Designing a minibinder against a Kiloniella nuclear transport factor 2 family protein

The target is a nuclear transport factor 2 family protein from Kiloniella.

Target sequence: MPKERQSQQNHSLVVTTRSAIDKAHTVFLRWVEAVSTRDIDTVLALYVEDAFLVPTLQNKICSTTQDRCLYFEMLFGNPDLNCRVDEWYARSNHNQKTVVLSGLYTFTFTVDKSRQTIPARFIFTFECINSKWLITGHHSSQFI

Starting binder sequence: MKKRSFSEESSREIRREFWRALDALEERFGDDADEILLRYAVAFMKAEDNEDRERVLQALLSL

Predicted complex (target, then binder):
């Protein structure tokens, strides 16, 4: 893991930055679990109400809970959908109220009895809002 | 694969219980527990069957 950005260097910033990154990373893992189990209610609850989702397959920016619901309903229409995280990096801002987590994941699912494997790049942004860490931005793009 | 596939009902119940327990422990112990709770979340995601998931859940509940 030579490119990992979650390493901490400074005394007080290291402690605070690590806590914020750990909390956001836990939310990300919950997102991966919810997607891999097609749990629409859980995945939608991880986004703040006005979060942006920029999905891989559409030219639409999902900017409301309804937009994201429609997107995930389409994605979860495949009962064997799975998301595997291949690589990730994280950083927090100076005041440790935001985290950016970026990396690579691979979706697998079956369409018309043909197994699909879609590797993609991701970036998530997180904020601490009322003591909860929530997704504020999510961009996903397929490899070329 | 019947032998290796998750029971959807049982798997969903174990998963919901795990994340509820994690949330409750985070609220109880605050920021000091973040690294440990993340380690449990990682272990849970790496578990290969419901027996292993249940074992991780019980370990979490023992904290």
């Amino acid at each position: 893991m030579p490119k990992e950005r979650q390493s901490q260097q400074n005394h007080s910033l290291v402690v605070t930055t690590r806590s914020a990154i750990d909390k956001a990373h836990t939310v990300f893992l919950r997102w991966v679990e919810a997607v891999s189990t097609r749990d629409i209610d859980t995945v939608l609850a991880l986004y703040v109400e006005d979060a942006f989702l920029v999905p891989t397959l559409q030219n639409k920016i999902c900017s409301t809970t309804q937009d994201r619901c429609l997107y995930f309903e389409m994605l979860f229409g495949n009962p064997d959908l799975n998301c595997r995280v291949d690589e990730w990096y994280a950083r927090s801002n100076h005041n440790q109220k935001t985290v950016v987590l970026s990396g690579l994941y691979t979706f697998t699912f079956t369409v018309d009895k043909s197994r699909q494997t879609i590797p993609a790049r991701f970036i998530f942004t997180f904020e601490c809002i009322n003591s909860k860490w929530l997704i504020t931005g999510h961009h996903s793009s397929q490899f070329i | 694969m019947k032998k290796r596939s998750f029971s959807e009902e049982s798997s969903r119940e174990i998963r919901r219980e795990f994340w509820r327990a994690l949330d409750a422990l985070e609220e109880r112990f605050g920021d000091d527990a973040d690294e440990i709770l993340l380690r449990y979340a990682v272990a849970f995601m790496k578990a290969e069957d419901n027996e292993d998931r249940e074992r991780v859940l019980q370990a979490l509940l023992s904290l």

All structures and outcomes here are computed, so a prediction, not an assay, decides how each variant fares.

The first variant swaps the binder's leucine 22 to isoleucine and aspartate 34 to alanine. Leu22, in the first helix, grazes target Thr26. Asp34, in the second, hydrogen-bonds to target Ser19 and forms a salt bridge with target Lys23. The variant is predicted to lose affinity, and the starting design remains the parent, the best design so far. The model finds no reliable pose. Losing Asp34's polar bonds could be responsible, but the two swaps cannot be separated.

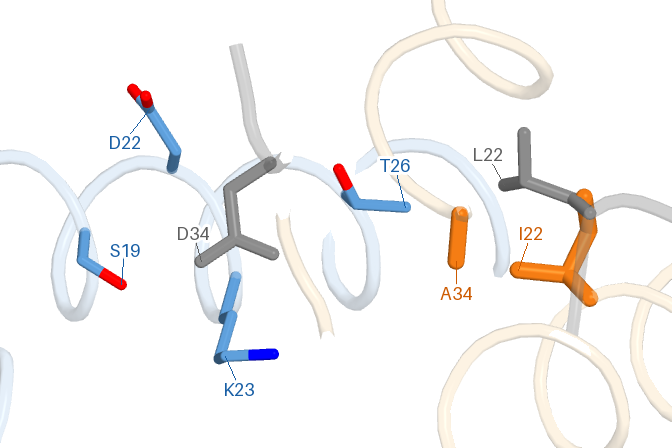
Leucine 22 to isoleucine and aspartate 34 to alanine, overlaid on the parent's pose near target Ser19, Lys23 and Thr26, with old side chains gray, new ones orange and target residues blue. Throughout, dashed lines are the polar contacts of just the one model drawn; the text counts only contacts that most of the models share.

Next comes leucine 38 to asparagine. Leu38, in the second helix, rests against target Asp22, His25 and Thr26. Predicted binding improves greatly, and this variant becomes the parent. Asn38 still packs against Asp22, but also hydrogen-bonds to its backbone and to His25 and Thr26. The likely lesson is that leucine covers polar groups without satisfying them, whereas a similarly sized amide both donates and accepts hydrogen bonds.

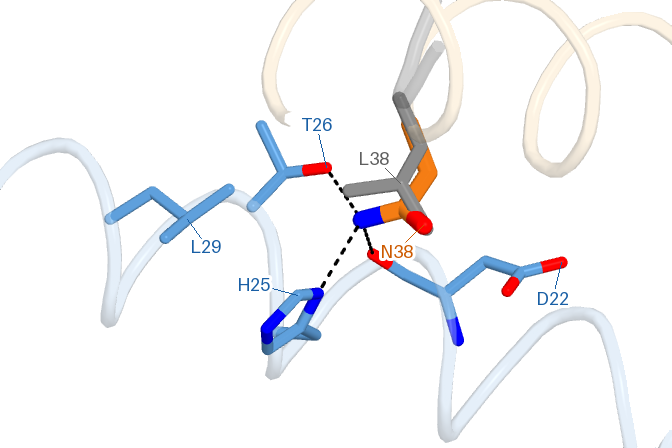
Leucine 38 to asparagine, with target Asp22, His25 and Thr26.

Asparagine 38 to leucine now accompanies methionine 45 to valine. Asn38 makes the bonds just described, while Met45, farther along the same helix, packs against target Leu29, Val32 and Glu33. Predicted affinity falls relative to the parent. Leu38 touches Asp22 and His25 without hydrogen bonds, and Val45 reaches only Leu29. The earlier single swap makes position 38 the likelier cause.

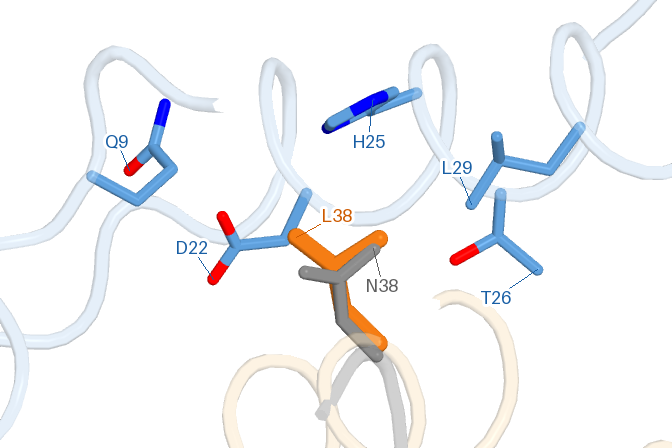
Asparagine 38 to leucine, with target Asp22, His25 and Thr26.

Another variant combines aspartate 34 to glutamine with asparagine 38 to arginine. Asp34 engages target Ser19 and Lys23, and Asn38 holds the Asp22, His25 and Thr26 patch. Per the model, the pair probably lowers affinity sharply. No dependable pose emerges. Glutamine gives up a charge and arginine may be too long for the patch, so either could contribute.

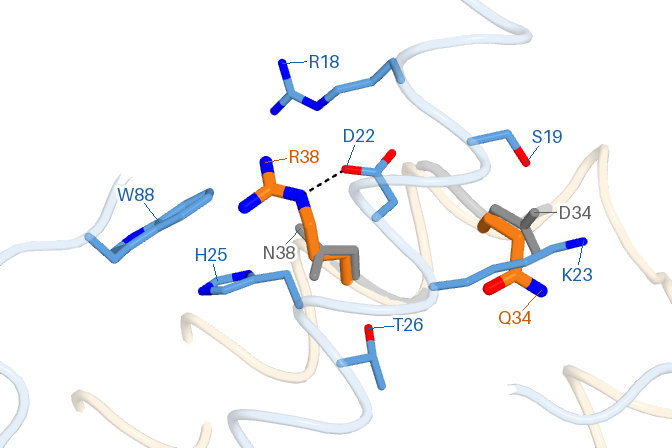
Aspartate 34 to glutamine and asparagine 38 to arginine, with target Ser19, Asp22, Lys23 and His25.

Glutamate 26 to threonine is paired with asparagine 38 to aspartate. Glu26, in the first helix, only brushes target Lys23, whereas Asn38 bonds to target Asp22, His25 and Thr26. With these swaps, the binder is expected to grip more loosely than the parent. The new threonine still brushes Lys23, and binder Trp19 gains a hydrogen bond to target Glu33. Asp38 bonds to the target's His25 and Thr26 but cannot donate to the Asp22 backbone. It also brings like charges together, a plausible source of the loss.

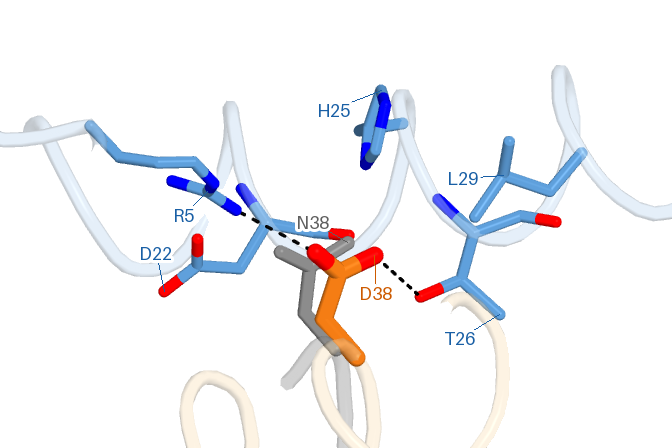
Asparagine 38 to aspartate, with target Asp22, His25 and Thr26.

Leucine 37 to tyrosine changes a second-helix residue with no consistent target contact. The variant's predicted grip is far looser than before, and its pose is uncertain. Contacts do not explain this, though the larger ring might disturb the binder's own packing.

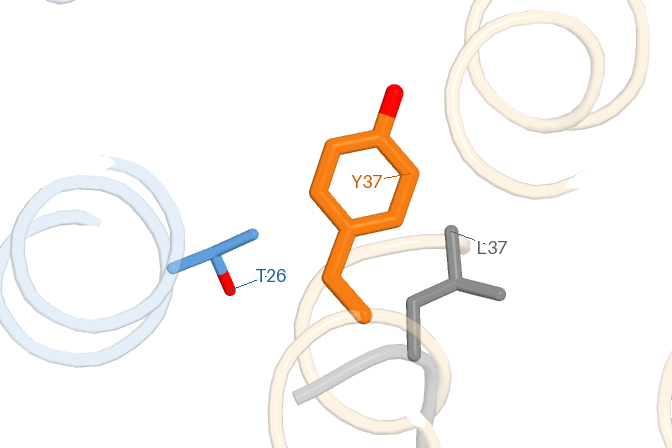
Leucine 37 to tyrosine, with target Thr26.

Glutamate 35 to proline alters a second-helix residue that lightly touches target Asp22 in this parent. The variant loses affinity in the prediction. Pro35 makes the same faint contact, and binder Glu8 gains a salt bridge to target Arg38. Proline lacks a backbone amide hydrogen and may strain the helix leading to Asn38.

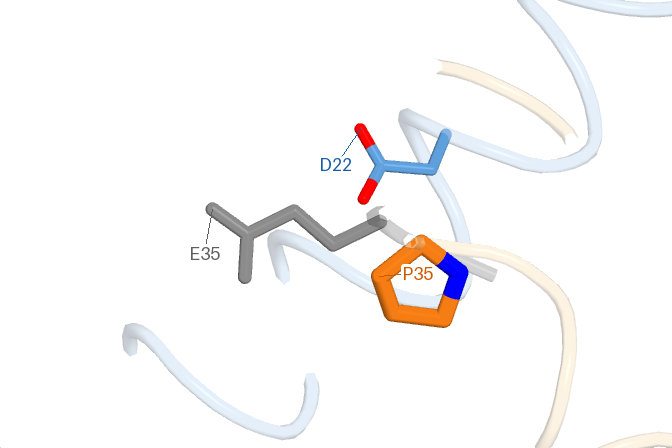
Glutamate 35 to proline, with target Asp22.

Alanine 41 to serine changes a small second-helix residue that skims target Thr26 and Leu29. Binding is predicted to weaken. Ser41 skims the same residues, so the contacts offer little explanation. A hydroxyl may be costly to bury here, and serine favors helices less than alanine does.

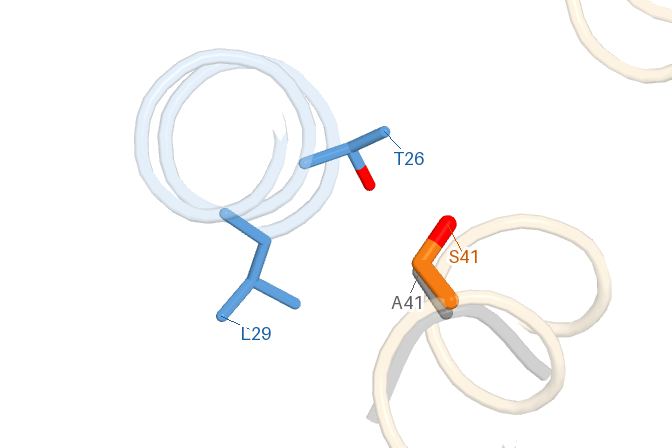
Alanine 41 to serine, with target Thr26 and Leu29.

Aspartate 23 to glutamate comes with asparagine 38 to arginine. Asp23, in the first helix, forms a salt bridge with target Arg30, while Asn38 bonds to target Asp22, His25 and Thr26. Computed affinity falls steeply. Glu23 has no stable target contact. Arg38 forms a salt bridge with Asp22 and leans on His25, and the backbone of binder Glu35 also bonds to Asp22. These gains apparently cannot replace the Arg30 bridge and asparagine's hydrogen bonds together.

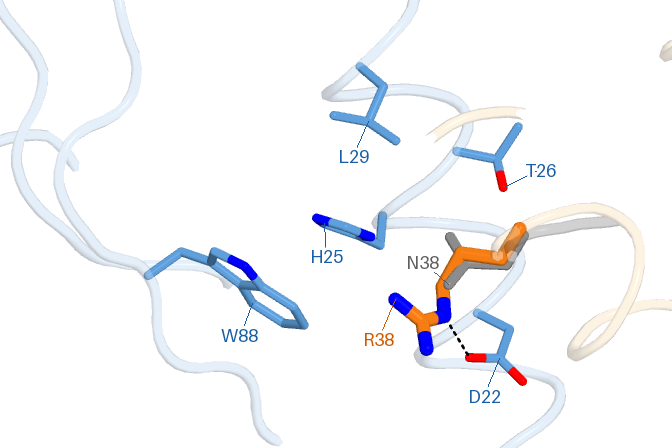
Asparagine 38 to arginine, with target Asp22, His25 and Thr26.

Leucine 22 to isoleucine returns alongside alanine 41 to leucine. Both original residues lie lightly against target Thr26, and Ala41 also meets target Leu29. According to the model, affinity probably drops a great deal. No trustworthy pose is found. Crowding at position 41 is possible, but this pair cannot establish it.

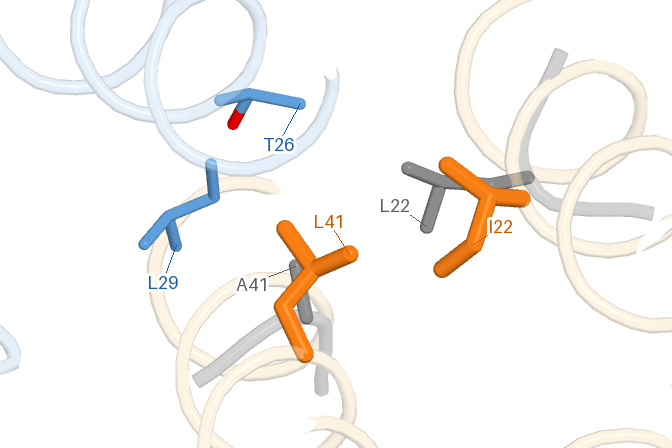
Leucine 22 to isoleucine and alanine 41 to leucine, with target Thr26 and Leu29.

Alanine 41 to leucine is then made alone, at the same light contact with target Thr26 and Leu29. The binder is expected to hold far more loosely than the parent, again without a settled pose. This swap is therefore enough to cause a large loss. Alanine's slight contact probably marks a tight space, with little room to fill.

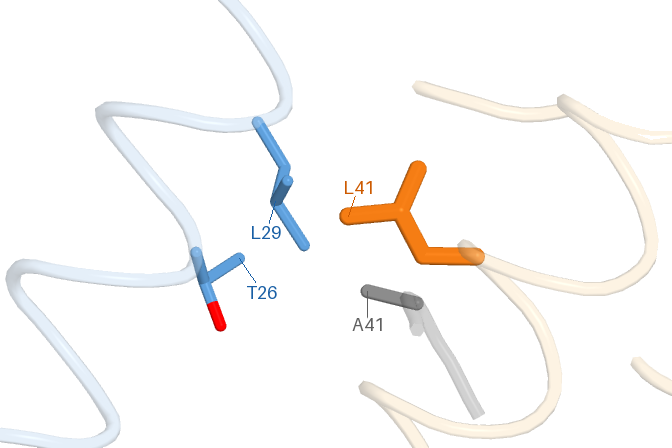
Alanine 41 to leucine, with target Thr26 and Leu29.

Aspartate 31 to asparagine joins methionine 45 to proline, both in the second helix. Asp31 forms a salt bridge with target Lys23, and Met45 lies against target Leu29, Val32 and Glu33. The modelled grip is much looser, and the binder cannot be placed with confidence. A lost charge, a helix kinked by proline, or both could account for it.

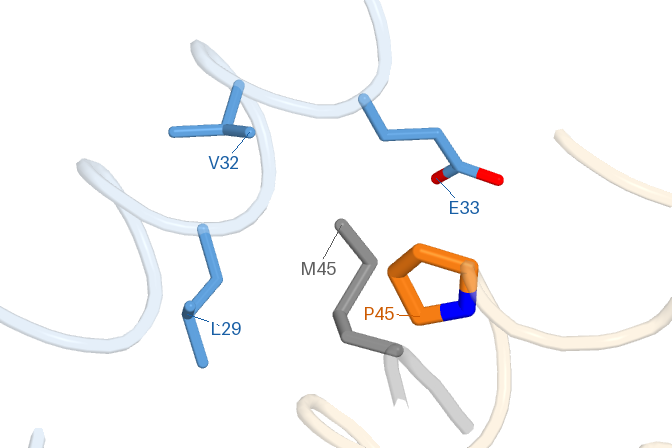
Methionine 45 to proline, with target Leu29, Val32 and Glu33.

Tryptophan 19 to arginine is combined with alanine 41 to isoleucine. Trp19, in the first helix, spreads across target Leu29, Arg30 and Glu33, and Ala41 sits by target Thr26 and Leu29. The variant is predicted to lose much of its affinity and has no reliable pose. Arginine removes a broad aromatic surface, but isoleucine may crowd position 41 as leucine seems to, so Trp19's importance is not isolated.

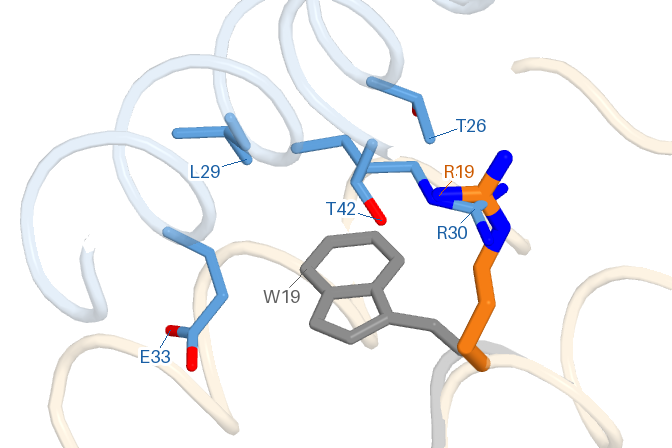
Tryptophan 19 to arginine, overlaid on the parent's pose, with target Leu29, Arg30 and Glu33.

Aspartate 34 to alanine now appears with methionine 45 to valine. Asp34 bonds to target Ser19 and Lys23, while Met45 contacts target Leu29, Val32 and Glu33. Predicted binding improves, and both swaps pass into the new parent. Ala34 packs against Ser19 and Lys23, Val45 against Leu29 and Glu33, and binder Val42 now meets Leu29. Smaller, nonpolar side chains may let the helix settle closer, though neither swap can claim the gain alone. Each appeared earlier in a losing variant with Leu38, suggesting that context matters.

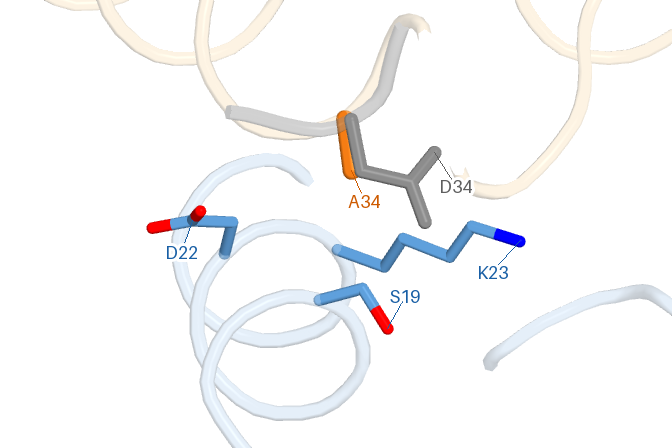
Aspartate 34 to alanine, with target Ser19, Asp22 and Lys23.

Aspartate 31 to glutamate is tried with glutamate 35 to glutamine. In this parent, Asp31 touches target Ser19 and pairs with target Lys23, and Glu35 pairs with target Arg18. Predicted affinity stays about level, so the parent is kept. Glu31 retains the Lys23 salt bridge and hydrogen-bonds to Ser19, while Gln35 gives up Arg18 and rests on target Asp22. The changes may offset each other, or both may be minor.

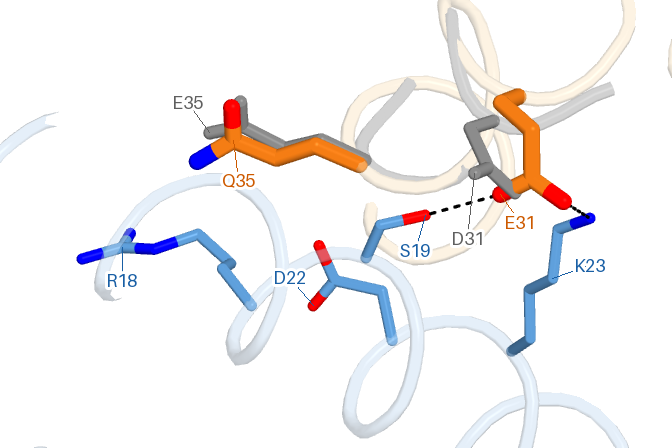
Aspartate 31 to glutamate and glutamate 35 to glutamine, with target Arg18, Ser19, Asp22 and Lys23.

Valine 42 to serine changes a second-helix residue packed against target Leu29. Per the model, this probably does little to affinity, and it is not carried forward. Ser42 only grazes target His25 and Leu29, suggesting that valine's packing here contributes little.

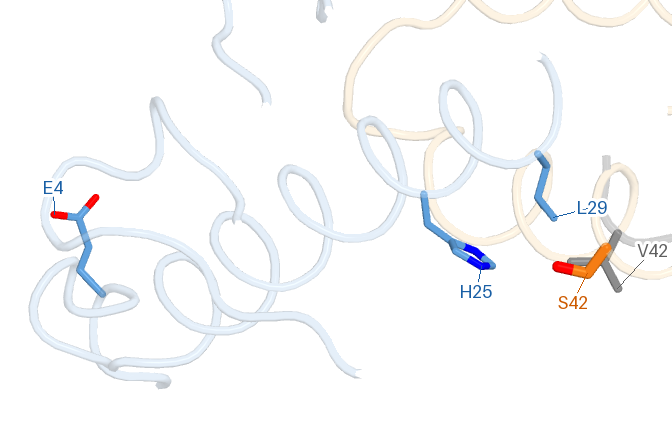
Valine 42 to serine, with target His25 and Leu29.

Leucine 22 to isoleucine is now paired with glutamate 26 to aspartate. Leu22 packs against target Thr26, and Glu26 brushes target Lys23. The binder is expected to grip more tightly than the parent, and both swaps are kept. Ile22 touches the threonine only lightly, while Asp26 forms a salt bridge with Lys23. The shorter acid may position its charge better, although its effect is not separated from the isoleucine's.

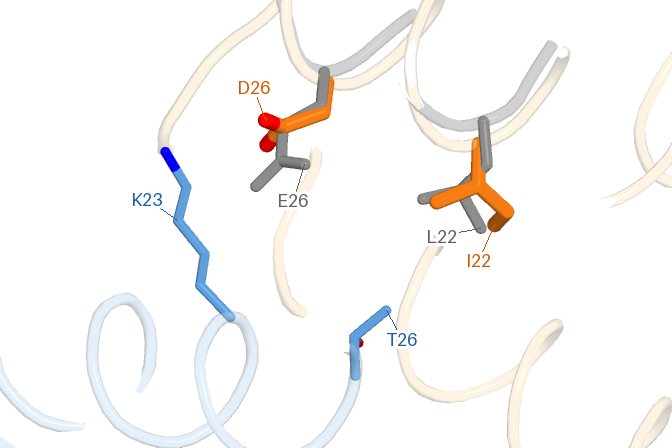
Leucine 22 to isoleucine and glutamate 26 to aspartate, with target Lys23 and Thr26.

Serine 5 to threonine accompanies asparagine 38 to phenylalanine. Ser5 lies in a loop with no lasting target contact, while Asn38 bonds to target Asp22, His25 and Thr26. The predicted grip is far looser than before, with no convincing pose. Phenylalanine is the likelier cause, since its bulky ring cannot make asparagine's hydrogen bonds.

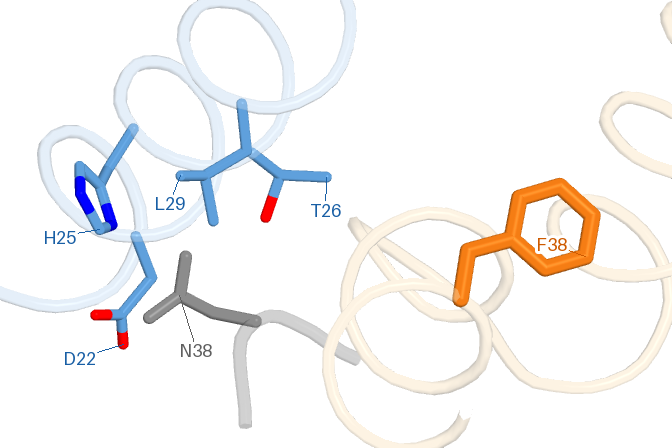
Asparagine 38 to phenylalanine, overlaid on the parent's pose, with target Asp22, His25 and Thr26.

Lysine 46 to glutamate reverses the charge of a second-helix residue with no regular target contact. The variant roughly keeps its predicted affinity, and the parent stands. Glu46 touches target Met1, while binder Glu35 loses its salt bridge to target Arg18. Both contacts may be peripheral.

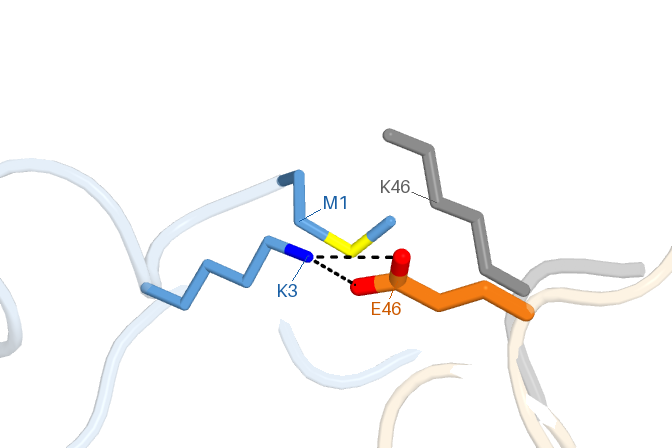
Lysine 46 to glutamate, with target Met1 and Lys3.

The best design overall carries Ile22, Asp26, Ala34, Asn38 and Val45. It has a confidently modelled interface and is predicted to bind far better than the starting design.

Final binder sequence: MKKRSFSEESSREIRREFWRAIDALDERFGDDAAEILNRYAVAFVKAEDNEDRERVLQALLSL

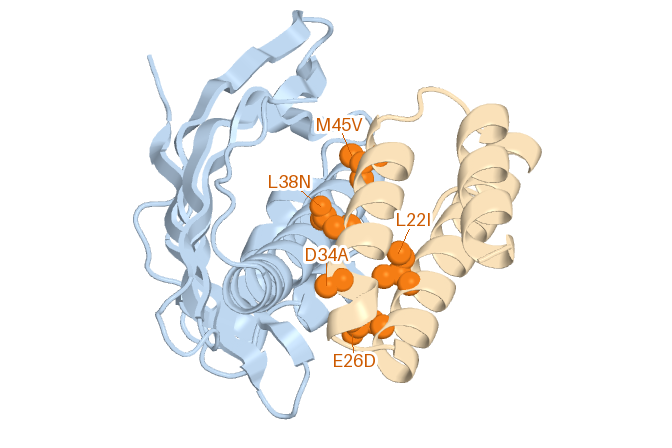
The final complex, with the target pale blue, the binder pale orange and side chains that differ from the start as orange spheres.

Against this helical face of the target, the predictions most clearly favor asparagine at binder position 38, a compact, neutral hydrogen-bonding partner for target Asp22, His25 and Thr26. Every variant replacing it fares worse, although each also carries another swap.

Around it, the predictions favor acids facing the target's basic residues: binder Asp23 at target Arg30, and binder Asp26 and Asp31 at target Lys23. Binder Glu35 pairs with target Arg18 but seems more dispensable. Binder Arg15 supplies the opposite charge for target Glu33, though it is never varied. Packing comes from binder Trp19 across target Leu29, Arg30 and Glu33, helped by binder Phe44 and Val45, and from binder Ala34 against target Ser19 and Lys23. Positions 42 and 46 appear more forgiving.

The predictions favor keeping alanine at binder position 41 and leucine at 37. They argue against bulk or charge at 38, a larger or polar side chain at 41, tyrosine at 37, and proline in the second helix.